Biochemist: The target is an Actinomycetes protein of peptidase inhibitor family I36: MASLAIPACASGWLCLWEDANGGGRRLIFQSEGWQSLVPYGFERKTSSWRNNQPCSDAAILGDGAGGVLNLGDCAYGASMGSWDNRAVDVGA

The starting minibinder is: QHFNNPHGSPEAIQLGAQIYLSELFKKKGVSKKLQTKADNLMEDAIMETYEKYPDILKSLLKAGDLKGLVKFLAEKKPEFKKVIDEIEKLN

The two are predicted to dock like this:
Amino acid sequence: MASLAIPACASGWLCLWEDANGGGRRLIFQSEGWQSLVPYGFERKTSSWRNNQPCSDAAILGDGAGGVLNLGDCAYGASMGSWDNRAVDVGA
Amino acid sequence: QHFNNPHGSPEAIQLGAQIYLSELFKKKGVSKKLQTKADNLMEDAIMETYEKYPDILKSLLKAGDLKGLVKFLAEKKPEFKKVIDEIEKLN
């Protein structure tokens, strides 16, 4: 497995991973609107992401305290810097 | 915060399938590596089938037939079926 390969995330979907570089457990999202990561036990676990939704559809993460991170359409975040293990909500 | 429709959404289908798989992993003593592989293939199956078969997936979830939900996904994704068959043979 090549560490530089973009991890799989089907066209039309937002994917979040618990480890950097698309590693570990993954969650997939397609529905519009805010959703909590708590039912999945994934709050404060996201360390990488890929937004493969249609290129006009940005996604967002929320930290539950008013912080918001925009995830650009057609983009991939192999690591998250200050947002590592921070998100509790997602809007696909 | 305004949450989208949880009934029959692809996210709800994912959660239902994860509930079944988590219990299967515990019952069969599945390694973490194989668990991650199975979870990823289940999610691949959802991403590949939801637009084609939304009513069947929603009906299985609504009925609480989580085993049937995972079985349907496995029938549509051969790699996932192979992993599920391997896991079922443990013990």
């Amino acid at each position: 497995m090549a560490s530089l390969a973009i991890p799989a995330c089907a066209s039309g979907w937002l994917c979040l991973w618990e480890d950097a570089n698309g590693g570990g457990r993954r969650l997939i999202f397609q529905s519009e609107g805010w959703q909590s990561l708590v039912p999945y036990g994934f709050e404060r676990k996201t360390s990488s992401w890929r937004n493969n939704q249609p290129c006009s559809d940005a996604a967002i993460l929320g930290d539950g305290a008013g912080g918001v991170l925009n995830l650009g359409d057609c983009a991939y975040g192999a690591s998250m810097g200050s947002w590592d293990n921070r998100a509790v909500d997602v809007g696909a | 915060q305004h949450f989208n429709n949880p009934h029959g959404s692809p996210e709800a289908i994912q959660l239902g399938a994860q509930i079944y798989l988590s219990e299967l992993f515990k019952k069969k003593g599945v390694s973490k590596k194989l668990q991650t592989k199975a979870d990823n293939l289940m999610e691949d199956a959802i991403m590949e089938t939801y637009e084609k078969y939304p009513d069947i997936l929603k009906s299985l979830l609504k009925a609480g037939d989580l085993k049937g939900l995972v079985k349907f996904l496995a029938e549509k994704k051969p790699e996932f079926k192979k992993v599920i068959d391997e896991i079922e043979k443990l013990n």

All structures and binding changes here are computed predictions, unconfirmed by measurement.

What does isoleucine in place of the binder's Met47 do?

Structural biologist: Met47, in helix 2, rests against target Ala10, Trp13 and Ile28. The replacement is predicted to impair binding, so the starting design remains the baseline. Isoleucine touches the same residues, but its branched shape may fit them less well.

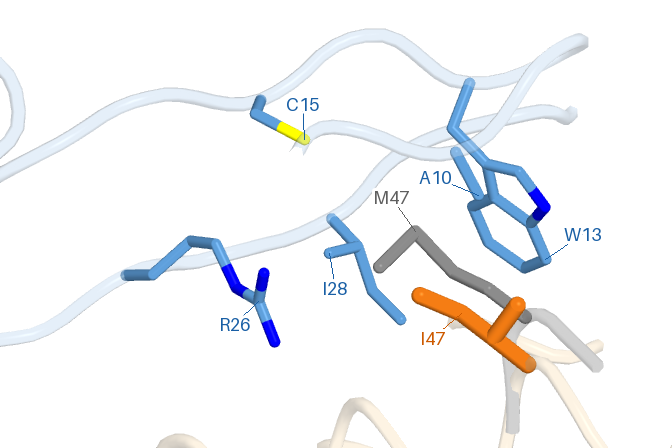
Isoleucine (orange) in place of Met47 (gray), with target Ala10, Trp13 and Ile28 (blue). Only one of the repeated predictions is pictured each time, with dashes for its possible hydrogen bonds; the description keeps to bonds found in a majority of the models.

Biochemist: And valine in place of Pro10, with alanine in place of Asp44?

Structural biologist: Pro10, in helix 1, touches target Trp13, while Asp44, in helix 2, forms a salt bridge with target Arg26. The pair is predicted to be strongly deleterious. No reliable pose emerges; losing the bridge is one possible cause.

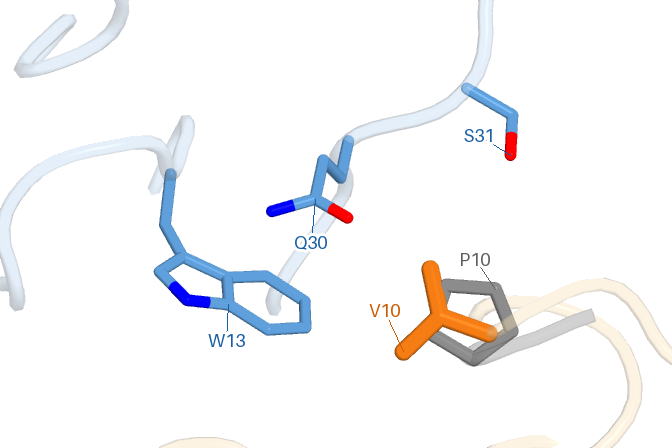
Valine in place of Pro10, with target Trp13, Gln30 and Ser31.

Biochemist: Alanine in place of Gln18, with glutamine in place of Glu43?

Structural biologist: Gln18 only grazes the target; Glu43 contacts target Ile28 and pairs with Arg26. This mutant is predicted to be neutral and is not kept. Alanine makes no lasting contact, while glutamine hydrogen-bonds to Arg26, perhaps compensating for the lost salt bridge.

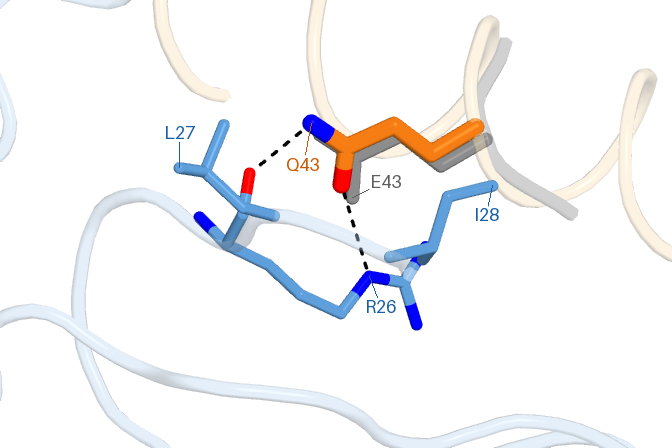
Glutamine in place of Glu43, with target Arg26 and Ile28.

Biochemist: What about phenylalanine in place of Asn4?

Structural biologist: This loop residue brushes target Glu32 and Trp34. Predicted binding is essentially unchanged, and the baseline stays. The ring finds no stable partner, which probably explains why.

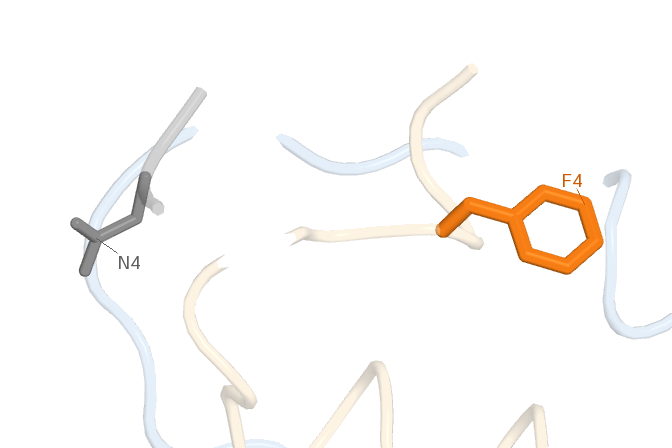
Phenylalanine in place of Asn4, with the old binder overlaid on the new pose.

Biochemist: Arginine in place of Glu43, with lysine in place of Asp44?

Structural biologist: Both acids form salt bridges with target Arg26. Reversing their charges is predicted to impair binding severely. The pose is uncertain, but repulsion from that arginine is a plausible reason.

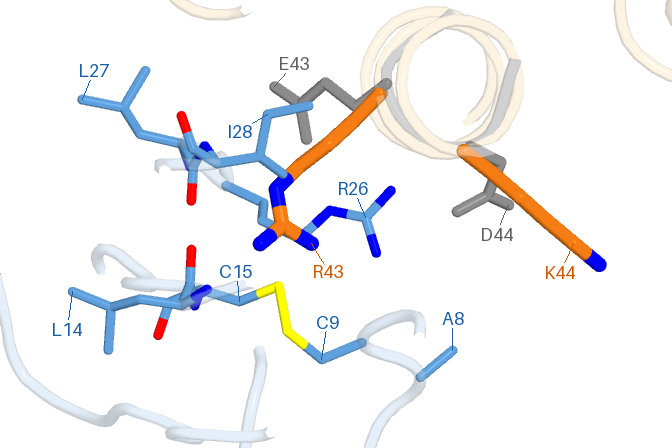
Arginine and lysine in place of Glu43 and Asp44, overlaid on the earlier pose, with target Arg26 and Ile28.

Biochemist: Valine in place of Glu43, with alanine in place of Pro54?

Structural biologist: Glu43 lies against target Arg26 and Ile28; Pro54 has no lasting target contact. Together the replacements are predicted to improve binding, and both enter the baseline. Valine keeps the packing without the salt bridge, binder Asn40 gains a hydrogen bond to Arg26, and binder Tyr50 reaches target Trp13. A compact nonpolar residue may suit position 43, though neither replacement is tested alone.

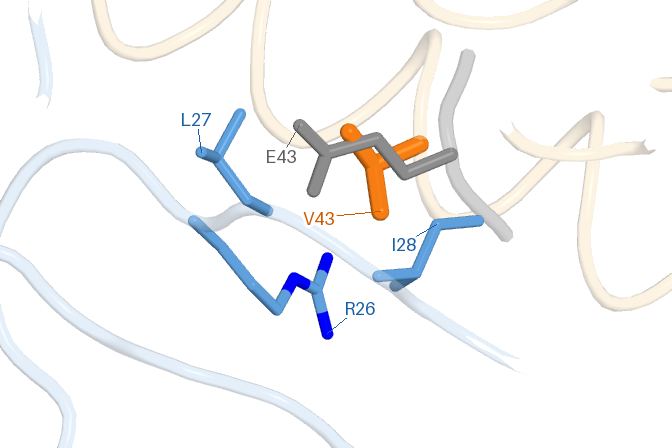
Valine in place of Glu43, with target Arg26 and Ile28.

Biochemist: Tryptophan in place of Phe3, with isoleucine in place of Leu15?

Structural biologist: In this baseline, loop residue Phe3 skims target Trp34 and Gln35, and Leu15, in helix 1, sits against target Pro39 and Tyr40. The predicted effect is strongly deleterious. Tryptophan reaches Gln35 and Pro39, but isoleucine keeps only Tyr40, and binder Glu11 stops packing against Gln35. Either replacement could be unsettling this patch.

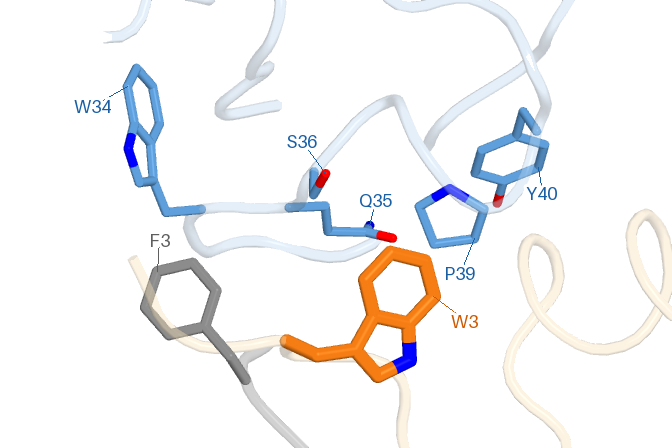
Tryptophan in place of Phe3, with target Trp34, Gln35 and Pro39.

Biochemist: How does methionine in place of Gln14 fare?

Structural biologist: Gln14, in helix 1, touches target Leu27 and Tyr40 and hydrogen-bonds to the backbone of target Ile28. The replacement is predicted to be neutral and is not carried forward. Methionine packs against all three, possibly offsetting the lost bond.

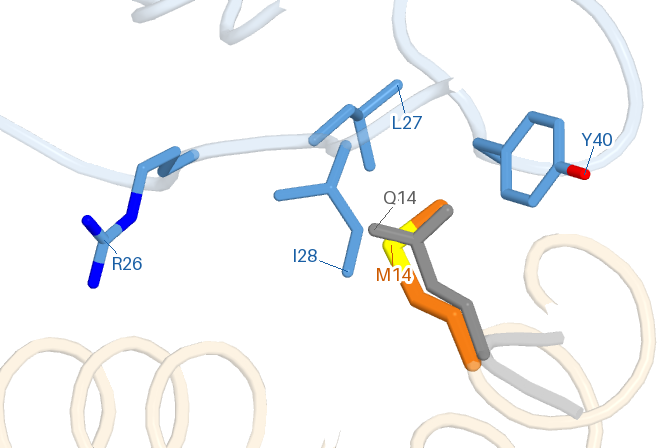
Methionine in place of Gln14, with target Leu27, Ile28 and Tyr40.

Biochemist: And leucine in place of Gln14?

Structural biologist: Starting from those same glutamine contacts, this is predicted to impair binding greatly. Leucine touches only target Leu27; binder Leu15 loses target Pro39, and binder Asn40 loses a hydrogen bond to target Arg26. The site seems to prefer a longer, unbranched side chain.

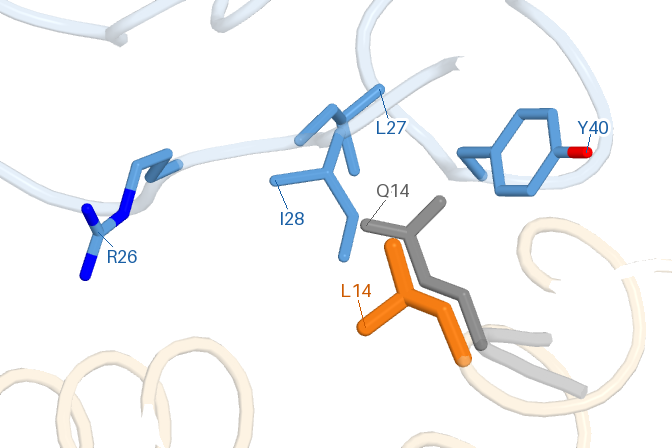
Leucine in place of Gln14, with target Leu27, Ile28 and Tyr40.

Biochemist: Isoleucine in place of Phe3, with tyrosine in place of Met47?

Structural biologist: Phe3 grazes target Trp34 and Gln35; Met47 covers target Ala10, Trp13 and Ile28. The combination is predicted to be highly deleterious. Isoleucine makes no lasting contact. Tyrosine keeps methionine's partners and hydrogen-bonds to the Ala10 backbone, but binder Tyr50 loses Trp13, suggesting crowding.

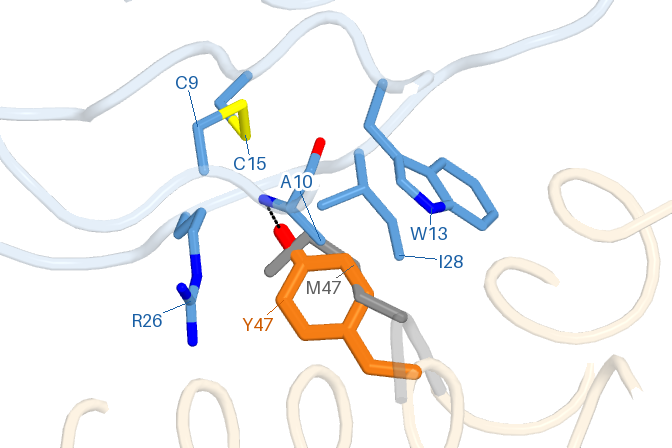
Tyrosine in place of Met47, with target Ala10, Trp13 and Ile28.

Biochemist: Serine in place of Asn5, with isoleucine in place of Leu15?

Structural biologist: Loop residue Asn5 has no regular target partner, while Leu15 contacts target Pro39 and Tyr40. Binding is predicted to be badly impaired. Serine hydrogen-bonds to target Gln35 and Tyr40, but isoleucine misses Pro39, and the backbone of binder Glu11 loses its bond to Tyr40. Both mutants carrying Ile15 fare poorly, which casts suspicion on it without isolating it.

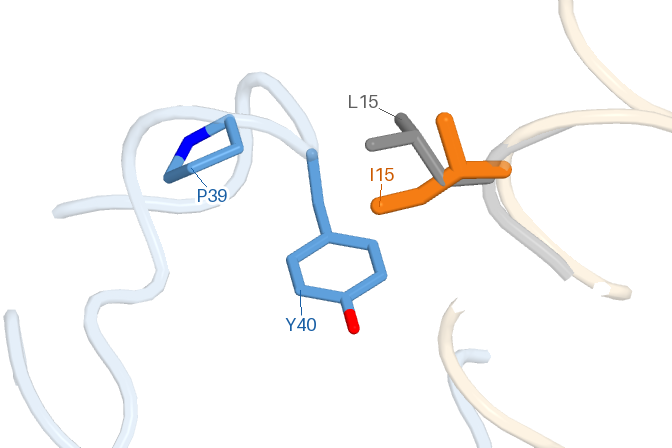
Isoleucine in place of Leu15, with target Pro39 and Tyr40.

Biochemist: What about arginine in place of Glu11?

Structural biologist: From helix 1, Glu11 touches target Phe29 and hydrogen-bonds to the target's Gln30 and Ser31 backbone and Ser31 and Gln35 side chains. Arginine is predicted to be deleterious. It forms a salt bridge with target Glu32 but abandons Gln30 and Ser31, and binder Gln14 loses its bond to target Ile28. That target loop probably prefers a hydrogen-bond acceptor.

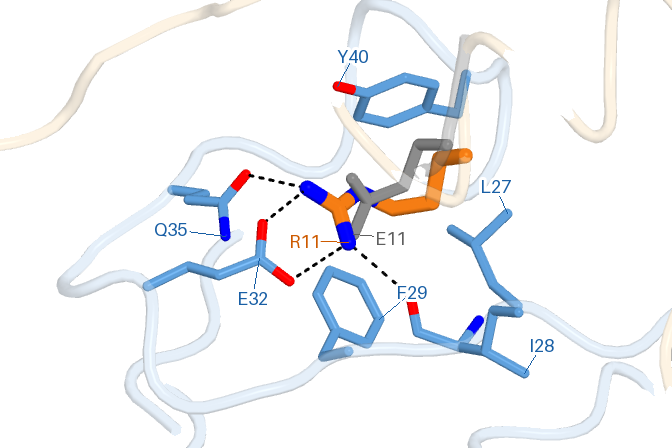
Arginine in place of Glu11, the old binder overlaid on the new pose, with target Phe29, Glu32 and Gln35.

Biochemist: Glutamate in place of Pro10?

Structural biologist: Proline leans on target Trp13. The replacement is predicted to impair binding. Glutamate keeps that contact and adds hydrogen bonds to target Gln30 and Ser31, so the contacts do not explain the result.

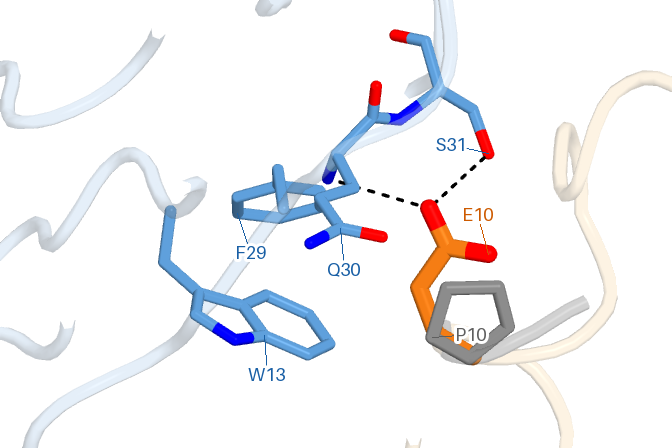
Glutamate in place of Pro10, with target Trp13, Gln30 and Ser31.

Biochemist: Threonine in place of Gln14, with serine in place of Asp44?

Structural biologist: Gln14 bonds to the target's Ile28 backbone, and Asp44 pairs with target Arg26. This mutant is predicted to be severely deleterious. There is no dependable pose, though both shorter residues might fail to reach those partners.

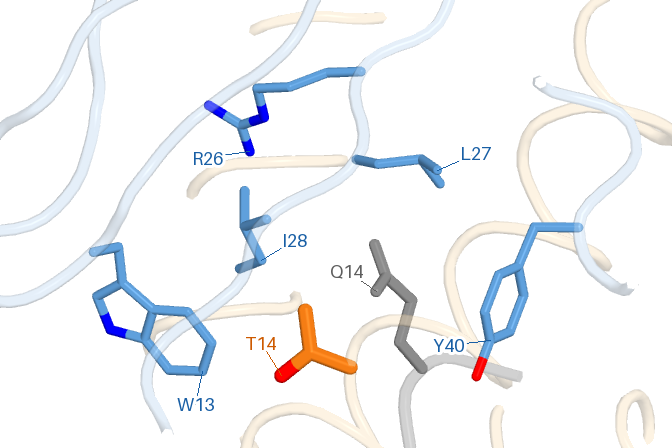
Threonine in place of Gln14, with target Leu27, Ile28 and Tyr40.

Biochemist: Serine in place of Asn40, with tyrosine in place of Met47?

Structural biologist: Asn40, in helix 2, hydrogen-bonds to target Gly24 and Arg26; Met47 meets target Ala10, Trp13 and Ile28. The pair is predicted to impair binding sharply. Serine loses Gly24, tyrosine loses Ile28, and binder Tyr50 again leaves Trp13. A ring at 47 may be too bulky, although it is never tested alone.

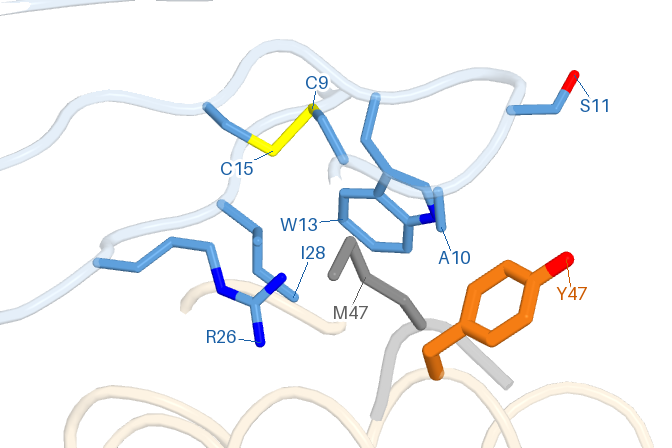
Tyrosine in place of Met47, with target Ala10, Trp13 and Ile28.

Biochemist: Leucine in place of Phe3?

Structural biologist: Phe3 only skims target Trp34 and Gln35. The prediction is neutral, leaving the baseline as it is. Leucine has no persistent contact, so the ring appears dispensable.

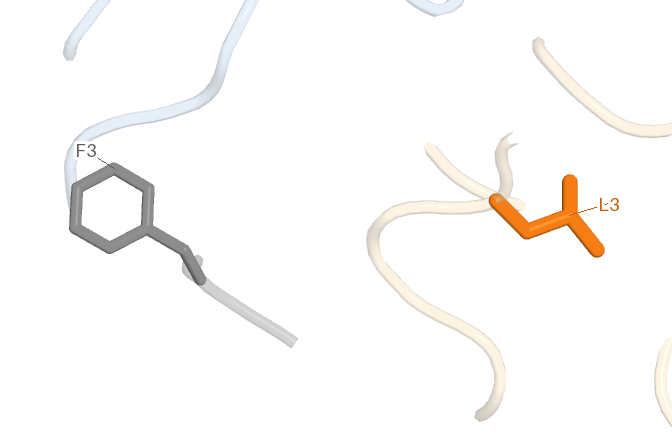
Leucine in place of Phe3, with the old binder overlaid on the new pose.

Biochemist: Glutamate in place of Met47?

Structural biologist: Met47 still rests against target Ala10, Trp13 and Ile28. Glutamate is predicted to be beneficial and joins the baseline. It gives up Ile28 but keeps the other two, hydrogen-bonds to the Ala10 backbone and forms a salt bridge with target Arg26. Binder Asn40 loses some bonding to Arg26, while binder Gln18 gains a bond to the target's Tyr40 backbone. Glutamate likely combines methionine's slender shape with a complementary charge.

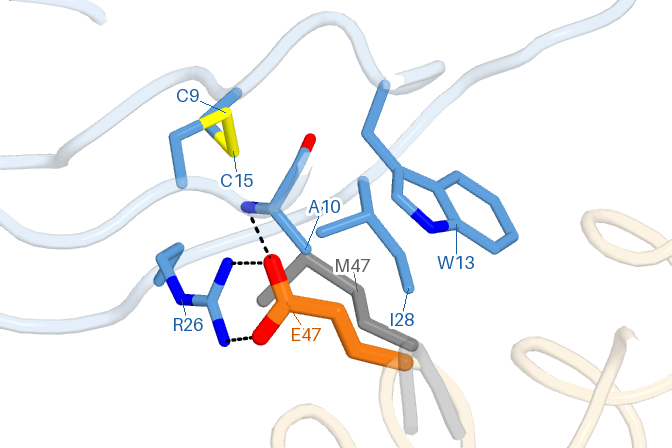
Glutamate in place of Met47, with target Ala10, Trp13 and Arg26.

Biochemist: Which design is best overall?

Structural biologist: The one carrying Val43, Glu47 and Ala54, which is predicted to bind far better than the start: QHFNNPHGSPEAIQLGAQIYLSELFKKKGVSKKLQTKADNLMVDAIEETYEKYADILKSLLKAGDLKGLVKFLAEKKPEFKKVIDEIEKLN

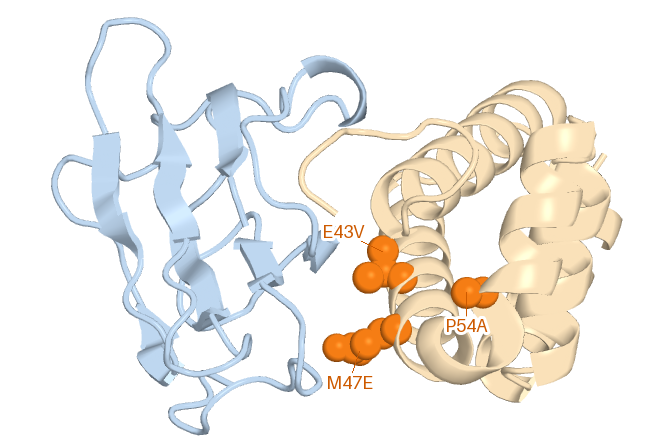
The final complex, target pale blue and binder pale orange, with side chains that differ from the start as orange spheres.

Biochemist: So what does this target want from a binder?

Structural biologist: On binder helix 1, the predictions favor Pro10 against target Trp13, Glu11 accepting hydrogen bonds from the target loop around Ser31, a long unbranched residue at 14 beside target Leu27, and probably leucine at 15 against target Pro39 and Tyr40.

On helix 2, they favor acids at 44 and 47 around target Arg26, apparently with compact Val43 against target Ile28, Asn40 bonding to the target backbone, and Tyr50 on Trp13.

They argue against positive charge at binder position 11 or at 43 and 44 together, leucine at 14, and isoleucine at 47. Less certainly, since the evidence comes from paired replacements, they disfavor isoleucine at 15, tyrosine at 47 and removing Asp44. Changes in the binder's N-terminal loop show no predicted benefit, and extra hydrogen bonds alone do not ensure one.